Our target is a DUF3347 domain-containing protein, with this sequence: MRTITNFVITLAAVTLFAACSNPQKTAESNAHEGHSHAAGEGHAETTEKSVAAVSLKDDKLNAVYQHYVHLTNALVKGDVAEAKVAANAIELGAKDLANGASLASSVAKIGSAADVDAQRIAYAELSTNFIERVKASGLSSGEVYVDYCPMALNDKGASWLSNQKEIKNPYFGENMLACGEVKETIK

We start from this nanobody, numbered sequentially along its chain: EVQLVESGGGLVQPGGSLRLSCAASGFTFSDHGMSWVRQAPGKGLEWVSYISKKGKYANYADSVKGRFTISRDNSKNTLYLQMNSLRAEDTASYYCARQGLESSKFDVWGQGTLVTVSS

The two are predicted to dock like this:
């Protein structure tokens, strides 16, 4: 329930990693200072390591997981229609997974739900299933985070997966976006 | 009749403090998480703070963190919001809202209490 006013805000923050060192950490060399990467602001450039794009070792699960990420983002926004689109894609891809009927059952509830609250309730069950599958598959690149919010579903608590350490809560969306913590990192 | 009634709003100068109350009736108050949500004039709803049904967990919007404190007294069926270091942008109608059972939806709302922060 938020209205966004349209301003074009141009942030010219292309960051340059100049980590060299002596061996690797290092003195950040601002050799390019005063050129296009937006030195105009003292940037809190992220100092966290750059993480490769997430890819799972199980190729079929990897394809379905991309739709789970789409679903998570739709629920963060509270977008019922977009969540149904993502759920339908998961359901279709689940046909190629071992024991995929359990995934298909959870996502069918999301696809048929009347509102985002019903979708979020079903998403908790789906997320438990995905967490188990992603752990069993393992990753070929990147990191996946198991997130948990103890207040979700009236203090029942609920988990989900994210490709980012930043918490964006899909159970509350904008009502409590930052609720949660990373419980586990899958590498 | 399920009811939430806010009180404690008023006019206050910047830097001042107010304490809001929300009296609950018609349901088992201790079975529900509770929130404060505000609406500035001409704006949409903005979530402010949440407290779990037993009071163990509380969470706050970044815009109020460190200045506002949510609390509850389940023996009195009352939710509170202590607002300190008030700013002009805190001017809004403040609503208490009940989280539904086994849900993250806010299903019952009060009628609101107006807080005006102005010189």
């Amino acid at each position: 329930m938020r209205t966004i006013t349209n301003f074009v805000i141009t942030l010219a923050a292309v960051t340059l990693f100049a980590a060299c060192s002596n061996p690797q950490k290092t003195a950040e060399s601002n050799a390019h200072e005063g050129h296009s990467h937006a030195a105009g602001e003292g940037h809190a450039e992220t100092t966290e390591k750059s993480v490769a794009a997430v890819s799972l070792k199980d190729d079929k699960l990897n394809a379905v997981y991309q739709h789970y990420v789409h679903l998570t983002n739709a629920l963060v926004k509270g977008d019922v229609a977009e969540a149904k689109v993502a759920a339908n894609a998961i359901e279709l891809g689940a046909k190629d997974l071992a024991n995929g009927a359990s995934l298909a059952s959870s996502v069918a509830k999301i696809g048929s739900a009347a509102d985002v609250d019903a979708q979020r309730i079903a998403y908790a069950e789906l997320s438990t299933n995905f967490i188990e599958r992603v752990k069993a598959s393992g990753l070929s690149s990147g990191e996946v985070y198991v997130d948990y919010c103890p207040m979700a579903l009236n203090d029942k608590g609920a988990s989900w997966l994210s490709n980012q350490k930043e918490i964006k809560n899909p159970y509350f969306g904008e009502n409590m976006l930052a609720c949660g913590e990373v419980k586990e990192t899958i590498k | 009749e399920v009811q939430l009634v806010e009180s404690g709003g008023g006019l206050v100068q910047p830097g001042g403090s107010l304490r809001l109350s929300c009296a609950a009736s018609g349901f088992t108050f201790s079975d529900h998480g509770m929130s404060w949500v505000r609406q500035a004039p001409g704006k949409g709803l903005e979530w402010v703070s949440y407290i779990s049904k037993k009071g163990k967990y509380a969470n706050y919007a970044d815009s109020v963190k460190g200045r506002f404190t949510i609390s509850r007294d389940n023996s009195k069926n009352t939710l509170y919001l202590q607002m300190n270091s008030l700013r002009a942008e805190d001017t809004a109608s403040y609503y208490c809202a009940r989280q539904g059972l086994e849900s993250s939806k806010f299903d019952v709302w009060g009628q609101g209490t107006l807080v005006t922060v102005s010189s």

Every structure and outcome here comes from computation, and nothing has been measured at the bench.

Let's begin with S104R, in the binder's CDR3. Ser104 hydrogen-bonds to the backbone of target Leu153 and rests against target Tyr171 and Phe172. With arginine, predicted affinity falls sharply. The mutant has no reliable bound arrangement, but a long, charged side chain probably cannot fit where serine sits. The starting design remains our template, the best design so far, on which each mutant is built.

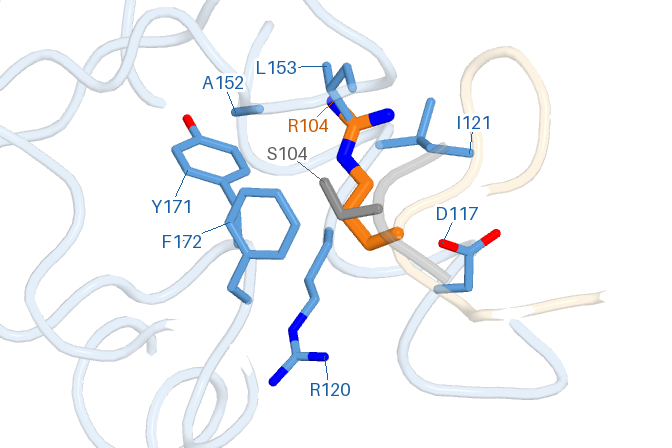
S104R laid onto the template's pose near target Leu153, Tyr171 and Phe172, with the old side chain gray, the new one orange and target residues blue. Here and below, any dashes link polar atoms that lie close in one sampled model; the text counts only contacts that most of the models share.

Next door, we try S103R. The binder's Ser103 hydrogen-bonds to target Asp117, and its backbone pairs with that of target Asn154. This mutant is predicted to bind far worse, and it cannot be placed on the target with confidence. You might expect a salt bridge to Asp117, but arginine's bulk seems to outweigh any attraction.

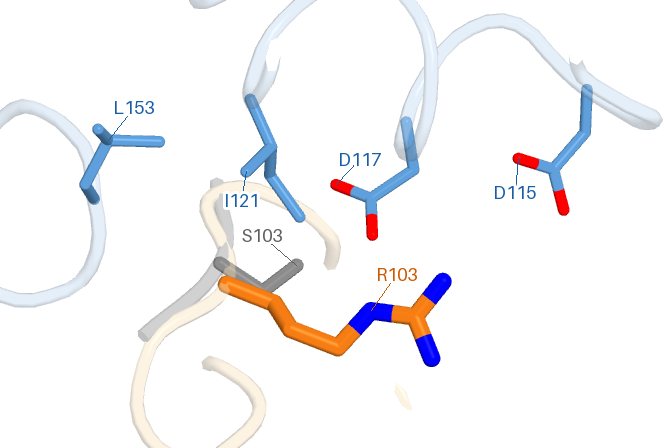
S103R overlaid on the template's pose, with target Asp115, Asp117, Ile121 and Leu153.

What about S103D, which puts an acid in place of that same partner of Asp117? Predicted binding is essentially unchanged. The pose shifts, and Asp103 keeps the backbone bond to Asn154 while trading the hydrogen bond to Asp117 for packing against target Asp117 and Ile121. Elsewhere, binder Leu101 gains a backbone hydrogen bond to target Asn154, and binder Trp109 meets target Ile9. These gains may offset the lost bond. With no net benefit, we keep serine.

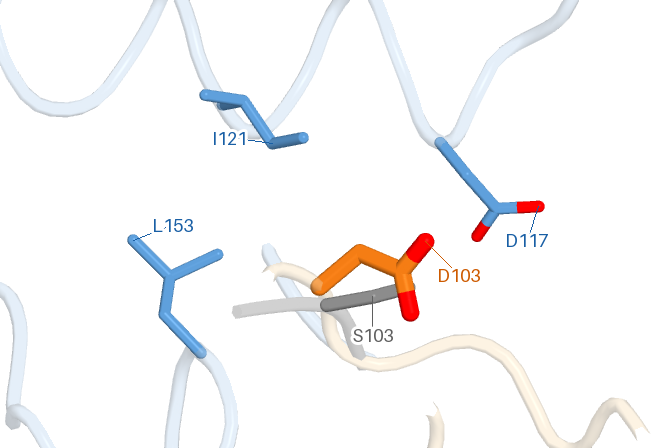
S103D with the template laid onto the new pose, beside target Asp117, Ile121 and Leu153.

S104I takes us back to the serine that bonds to target Leu153 beside the rings of Tyr171 and Phe172. Predicted binding is greatly reduced, and no trustworthy complex emerges. Isoleucine is larger than serine and has no hydroxyl to offer the target backbone. Together with the arginine result, that suggests a site suited to something small and polar.

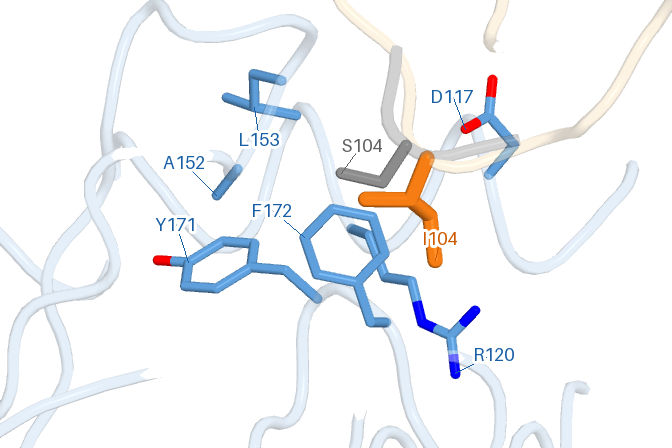
S104I on the template's pose, among target Ala152, Leu153, Tyr171 and Phe172.

Now to CDR2 and S52D. The binder's Ser52 only grazes target Asp155. Here predicted affinity decreases. We have no dependable structure to inspect, though repulsion between neighboring carboxylates is a reasonable guess.

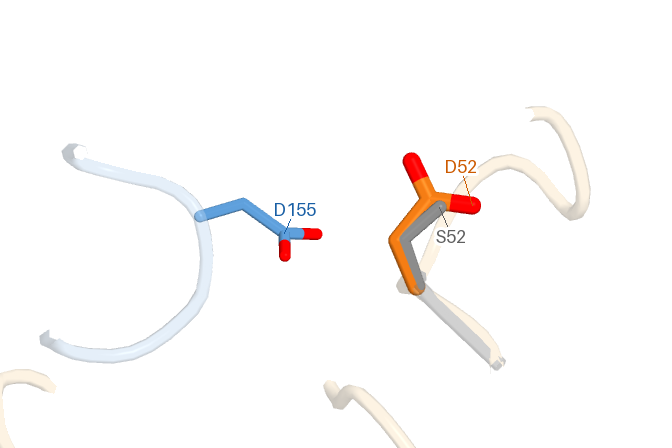
S52D superimposed on the template's pose, next to target Asp155.

In CDR1, H32P replaces a histidine that makes only glancing contact with target Asn154. The mutant is predicted to bind much worse, and its placement is uncertain. Notice that in the template both neighbors, Asp31 and Gly33, bond to Asn154 through their backbones. Losing histidine may disturb the loop shape those bonds need, particularly with a residue as constrained as proline.

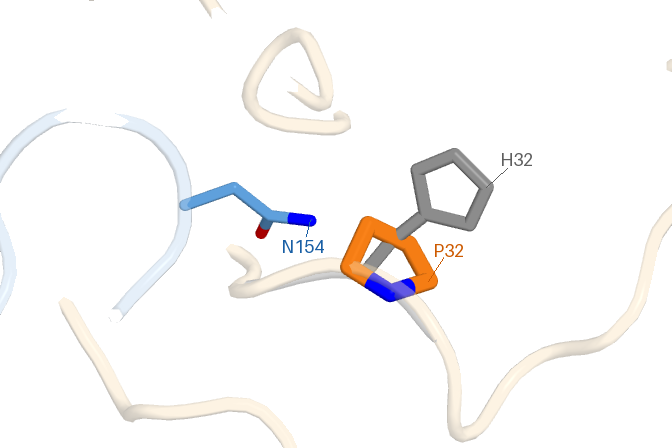
H32P set onto the template's pose, beside target Asn154.

E102V changes a CDR3 glutamate that brushes target Ile121, Leu153 and Asn154. Predicted binding is reduced, with no well-defined complex. Such light contacts don't explain the loss, though a branched valine might alter the loop's conformation.

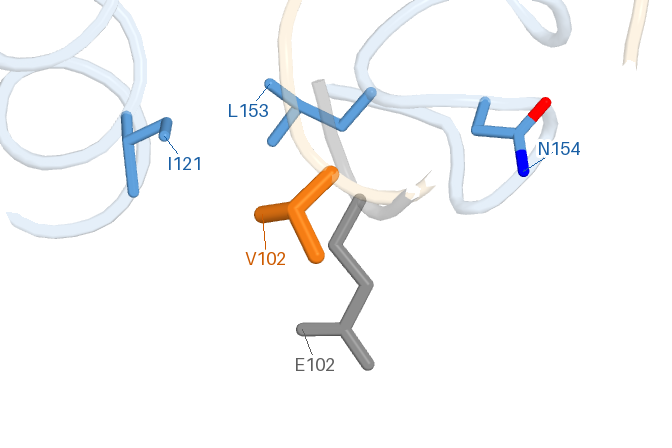
E102V in the template's pose, with target Ile121, Leu153 and Asn154.

With S52T, we revisit the serine at the fringe of target Asp155. Predicted affinity rises. The pose adjusts so that Thr52 packs against Asp155 and binder Lys53 against Asn154, while binder Tyr57 loses its packing with target Met151. Threonine keeps the hydroxyl and adds a methyl group, which plausibly fills a small gap without adding charge. This mutant becomes the template.

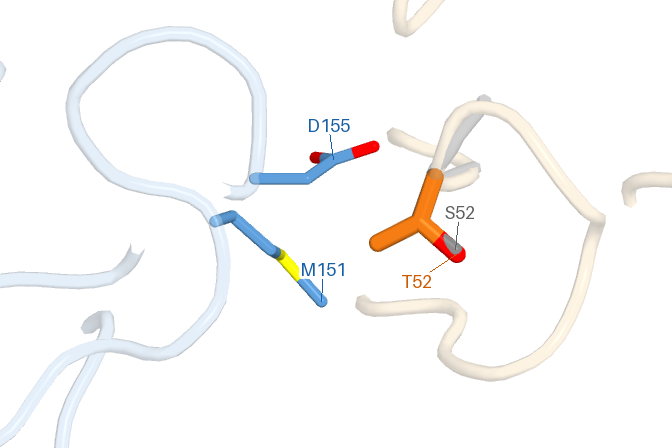
S52T with the earlier binder laid onto the new pose, near target Met151 and Asp155.

On that background comes Y57R, also in CDR2, where the tyrosine lies against target Pro150. Predicted binding is improved. Arg57 keeps the Pro150 contact, and the binder resettles so that Thr52 also reaches target Met151. No salt bridge appears, so the gain may come from a flexible side chain letting the loop seat more closely. The template now carries both S52T and Y57R.

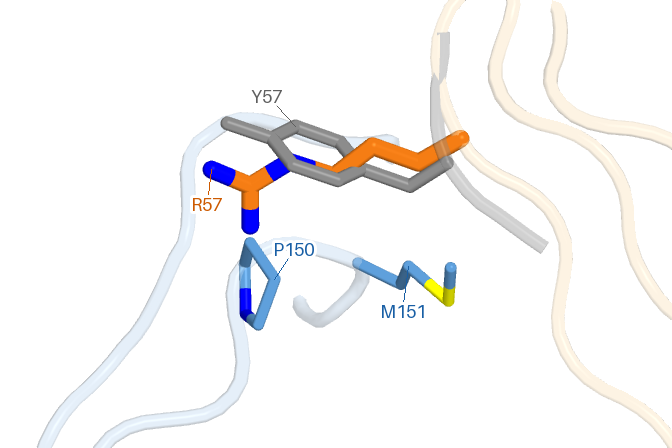
Y57R beside target Pro150 and Met151.

Back in CDR3, G100L adds a side chain where glycine scarcely meets target Asn154. Predicted affinity falls steeply, and no credible binding mode is found. Glycine allows tight turns and takes up little room, and the loop may depend on either property.

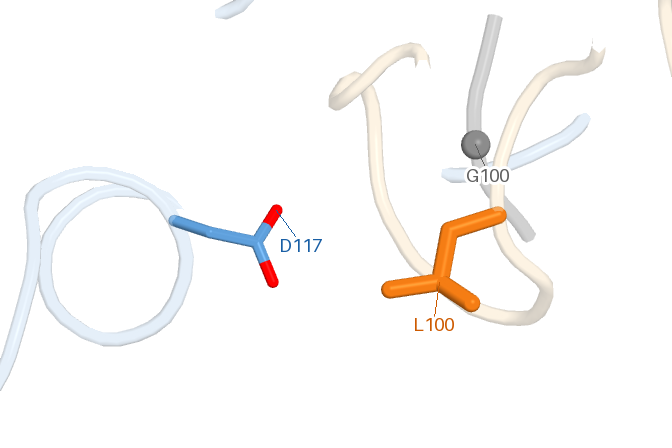
G100L shown with target Asp117.

F106Y adds a hydroxyl to a CDR3 phenylalanine that leans on target Asn175. Predicted binding stays about the same. Tyr106 retains that contact, hydrogen-bonds to the Asn175 backbone and also packs against target Phe172. Perhaps the new interactions only repay the cost of taking the hydroxyl out of water. The template keeps phenylalanine.

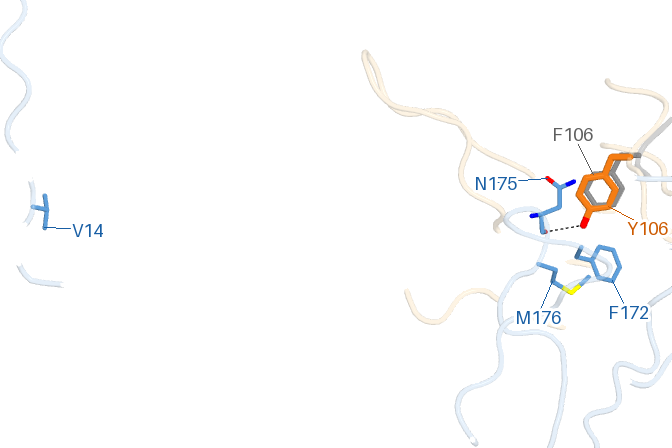
F106Y among target Val14, Phe172, Asn175 and Met176.

Now consider T52D, at the threonine nestled against target Met151 and Asp155. We see a large decrease in predicted affinity. The modelled complex puts binder Asp52 close to target Asp155, negative beside negative, which supports the repulsion we suspected with S52D. Threonine stays.

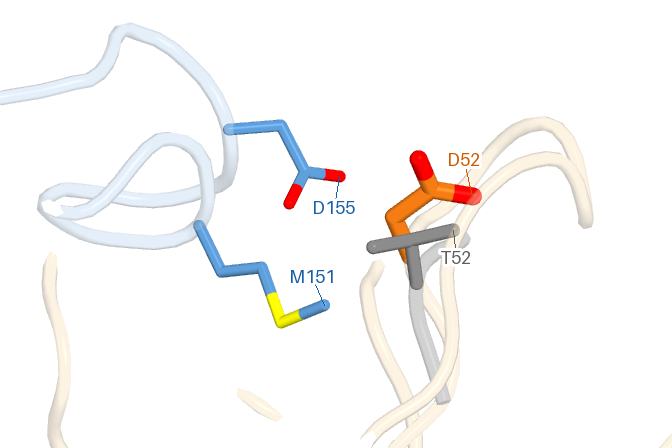
T52D next to target Met151 and Asp155.

R57W exchanges the arginine lying on target Pro150 for tryptophan. This mutant is predicted to bind far worse. The binder moves, and Trp57 loses the Pro150 packing and merely skims target Met151. Since arginine also outperforms tyrosine, a broad, rigid ring may be harder to accommodate here than a flexible chain.

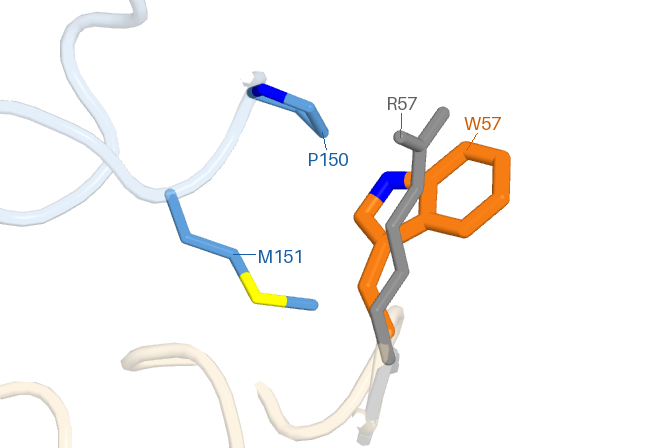
R57W with target Pro150 and Met151.

H32R tests another substitution at the CDR1 histidine that lightly touches target Asn154. Predicted binding is severely reduced, leaving no convincing pose. Two very different replacements give the same result, so histidine may be supporting the loop in a way its target contacts don't reveal.

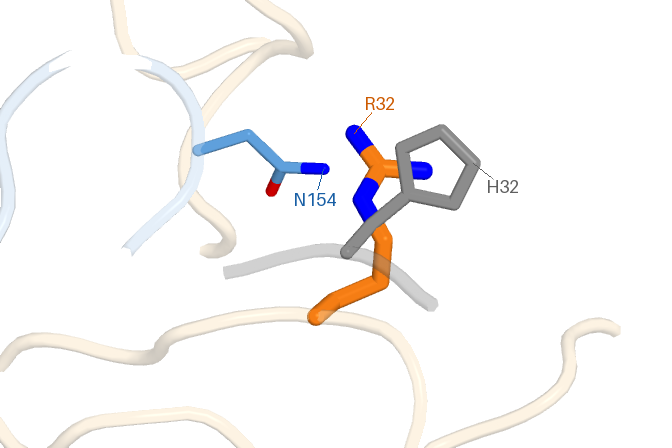
H32R placed on the template's pose, near target Asn154.

G100F puts an aromatic ring on the CDR3 glycine at the edge of target Asn154. Predicted affinity decreases greatly, and the complex is again poorly defined. As with leucine, the likely trouble is added bulk or lost backbone freedom.

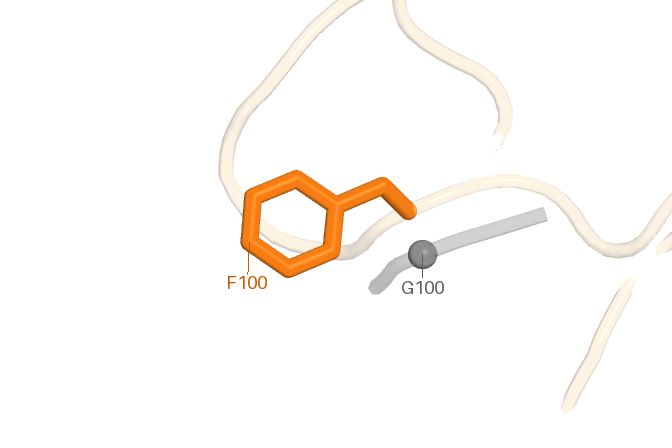
G100F, with no target residue close enough to be drawn.

Our best design, then, carries S52T and Y57R. It is predicted to bind far better than the starting nanobody, although confidence in its modelled interface is only moderate.

Here is its sequence: EVQLVESGGGLVQPGGSLRLSCAASGFTFSDHGMSWVRQAPGKGLEWVSYITKKGKRANYADSVKGRFTISRDNSKNTLYLQMNSLRAEDTASYYCARQGLESSKFDVWGQGTLVTVSS

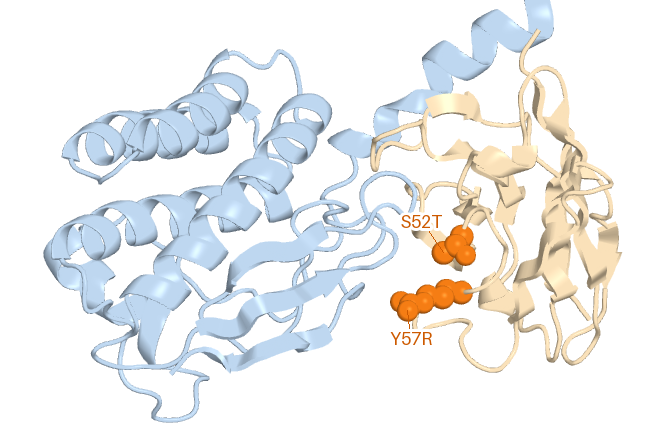
The whole final complex, with the target pale blue, the binder pale orange, and Thr52 and Arg57 as orange spheres.

So what does this target want? The predictions favor a binder that grips two stretches of target loop, Pro150 to Asp155 and Tyr171 to Met176. Target Asn154 is the hub, hydrogen-bonded by binder Asp31, Gly33, Lys53 and Ser103, with backbone atoms involved throughout. The binder's Tyr50 and Asn59 cover target Met151 and Met176, its Trp47 and Phe106 meet Asn175, and its Gln99 spans both stretches. Binder Ser103 and Lys105 also reach Asp117 on a target helix.

As for the binder's side chains, the predictions favor a small, neutral threonine at 52, a flexible arginine at 57 and a compact, hydrogen-bonding serine at 104. Position 103 accepts serine or aspartate, and 106 accepts phenylalanine or tyrosine. They also favor keeping His32, Gly100 and Glu102, however little these touch the target. For predicted binding, the things to avoid are an acid at 52, tryptophan at 57, and bulky side chains at 100, 103 or 104.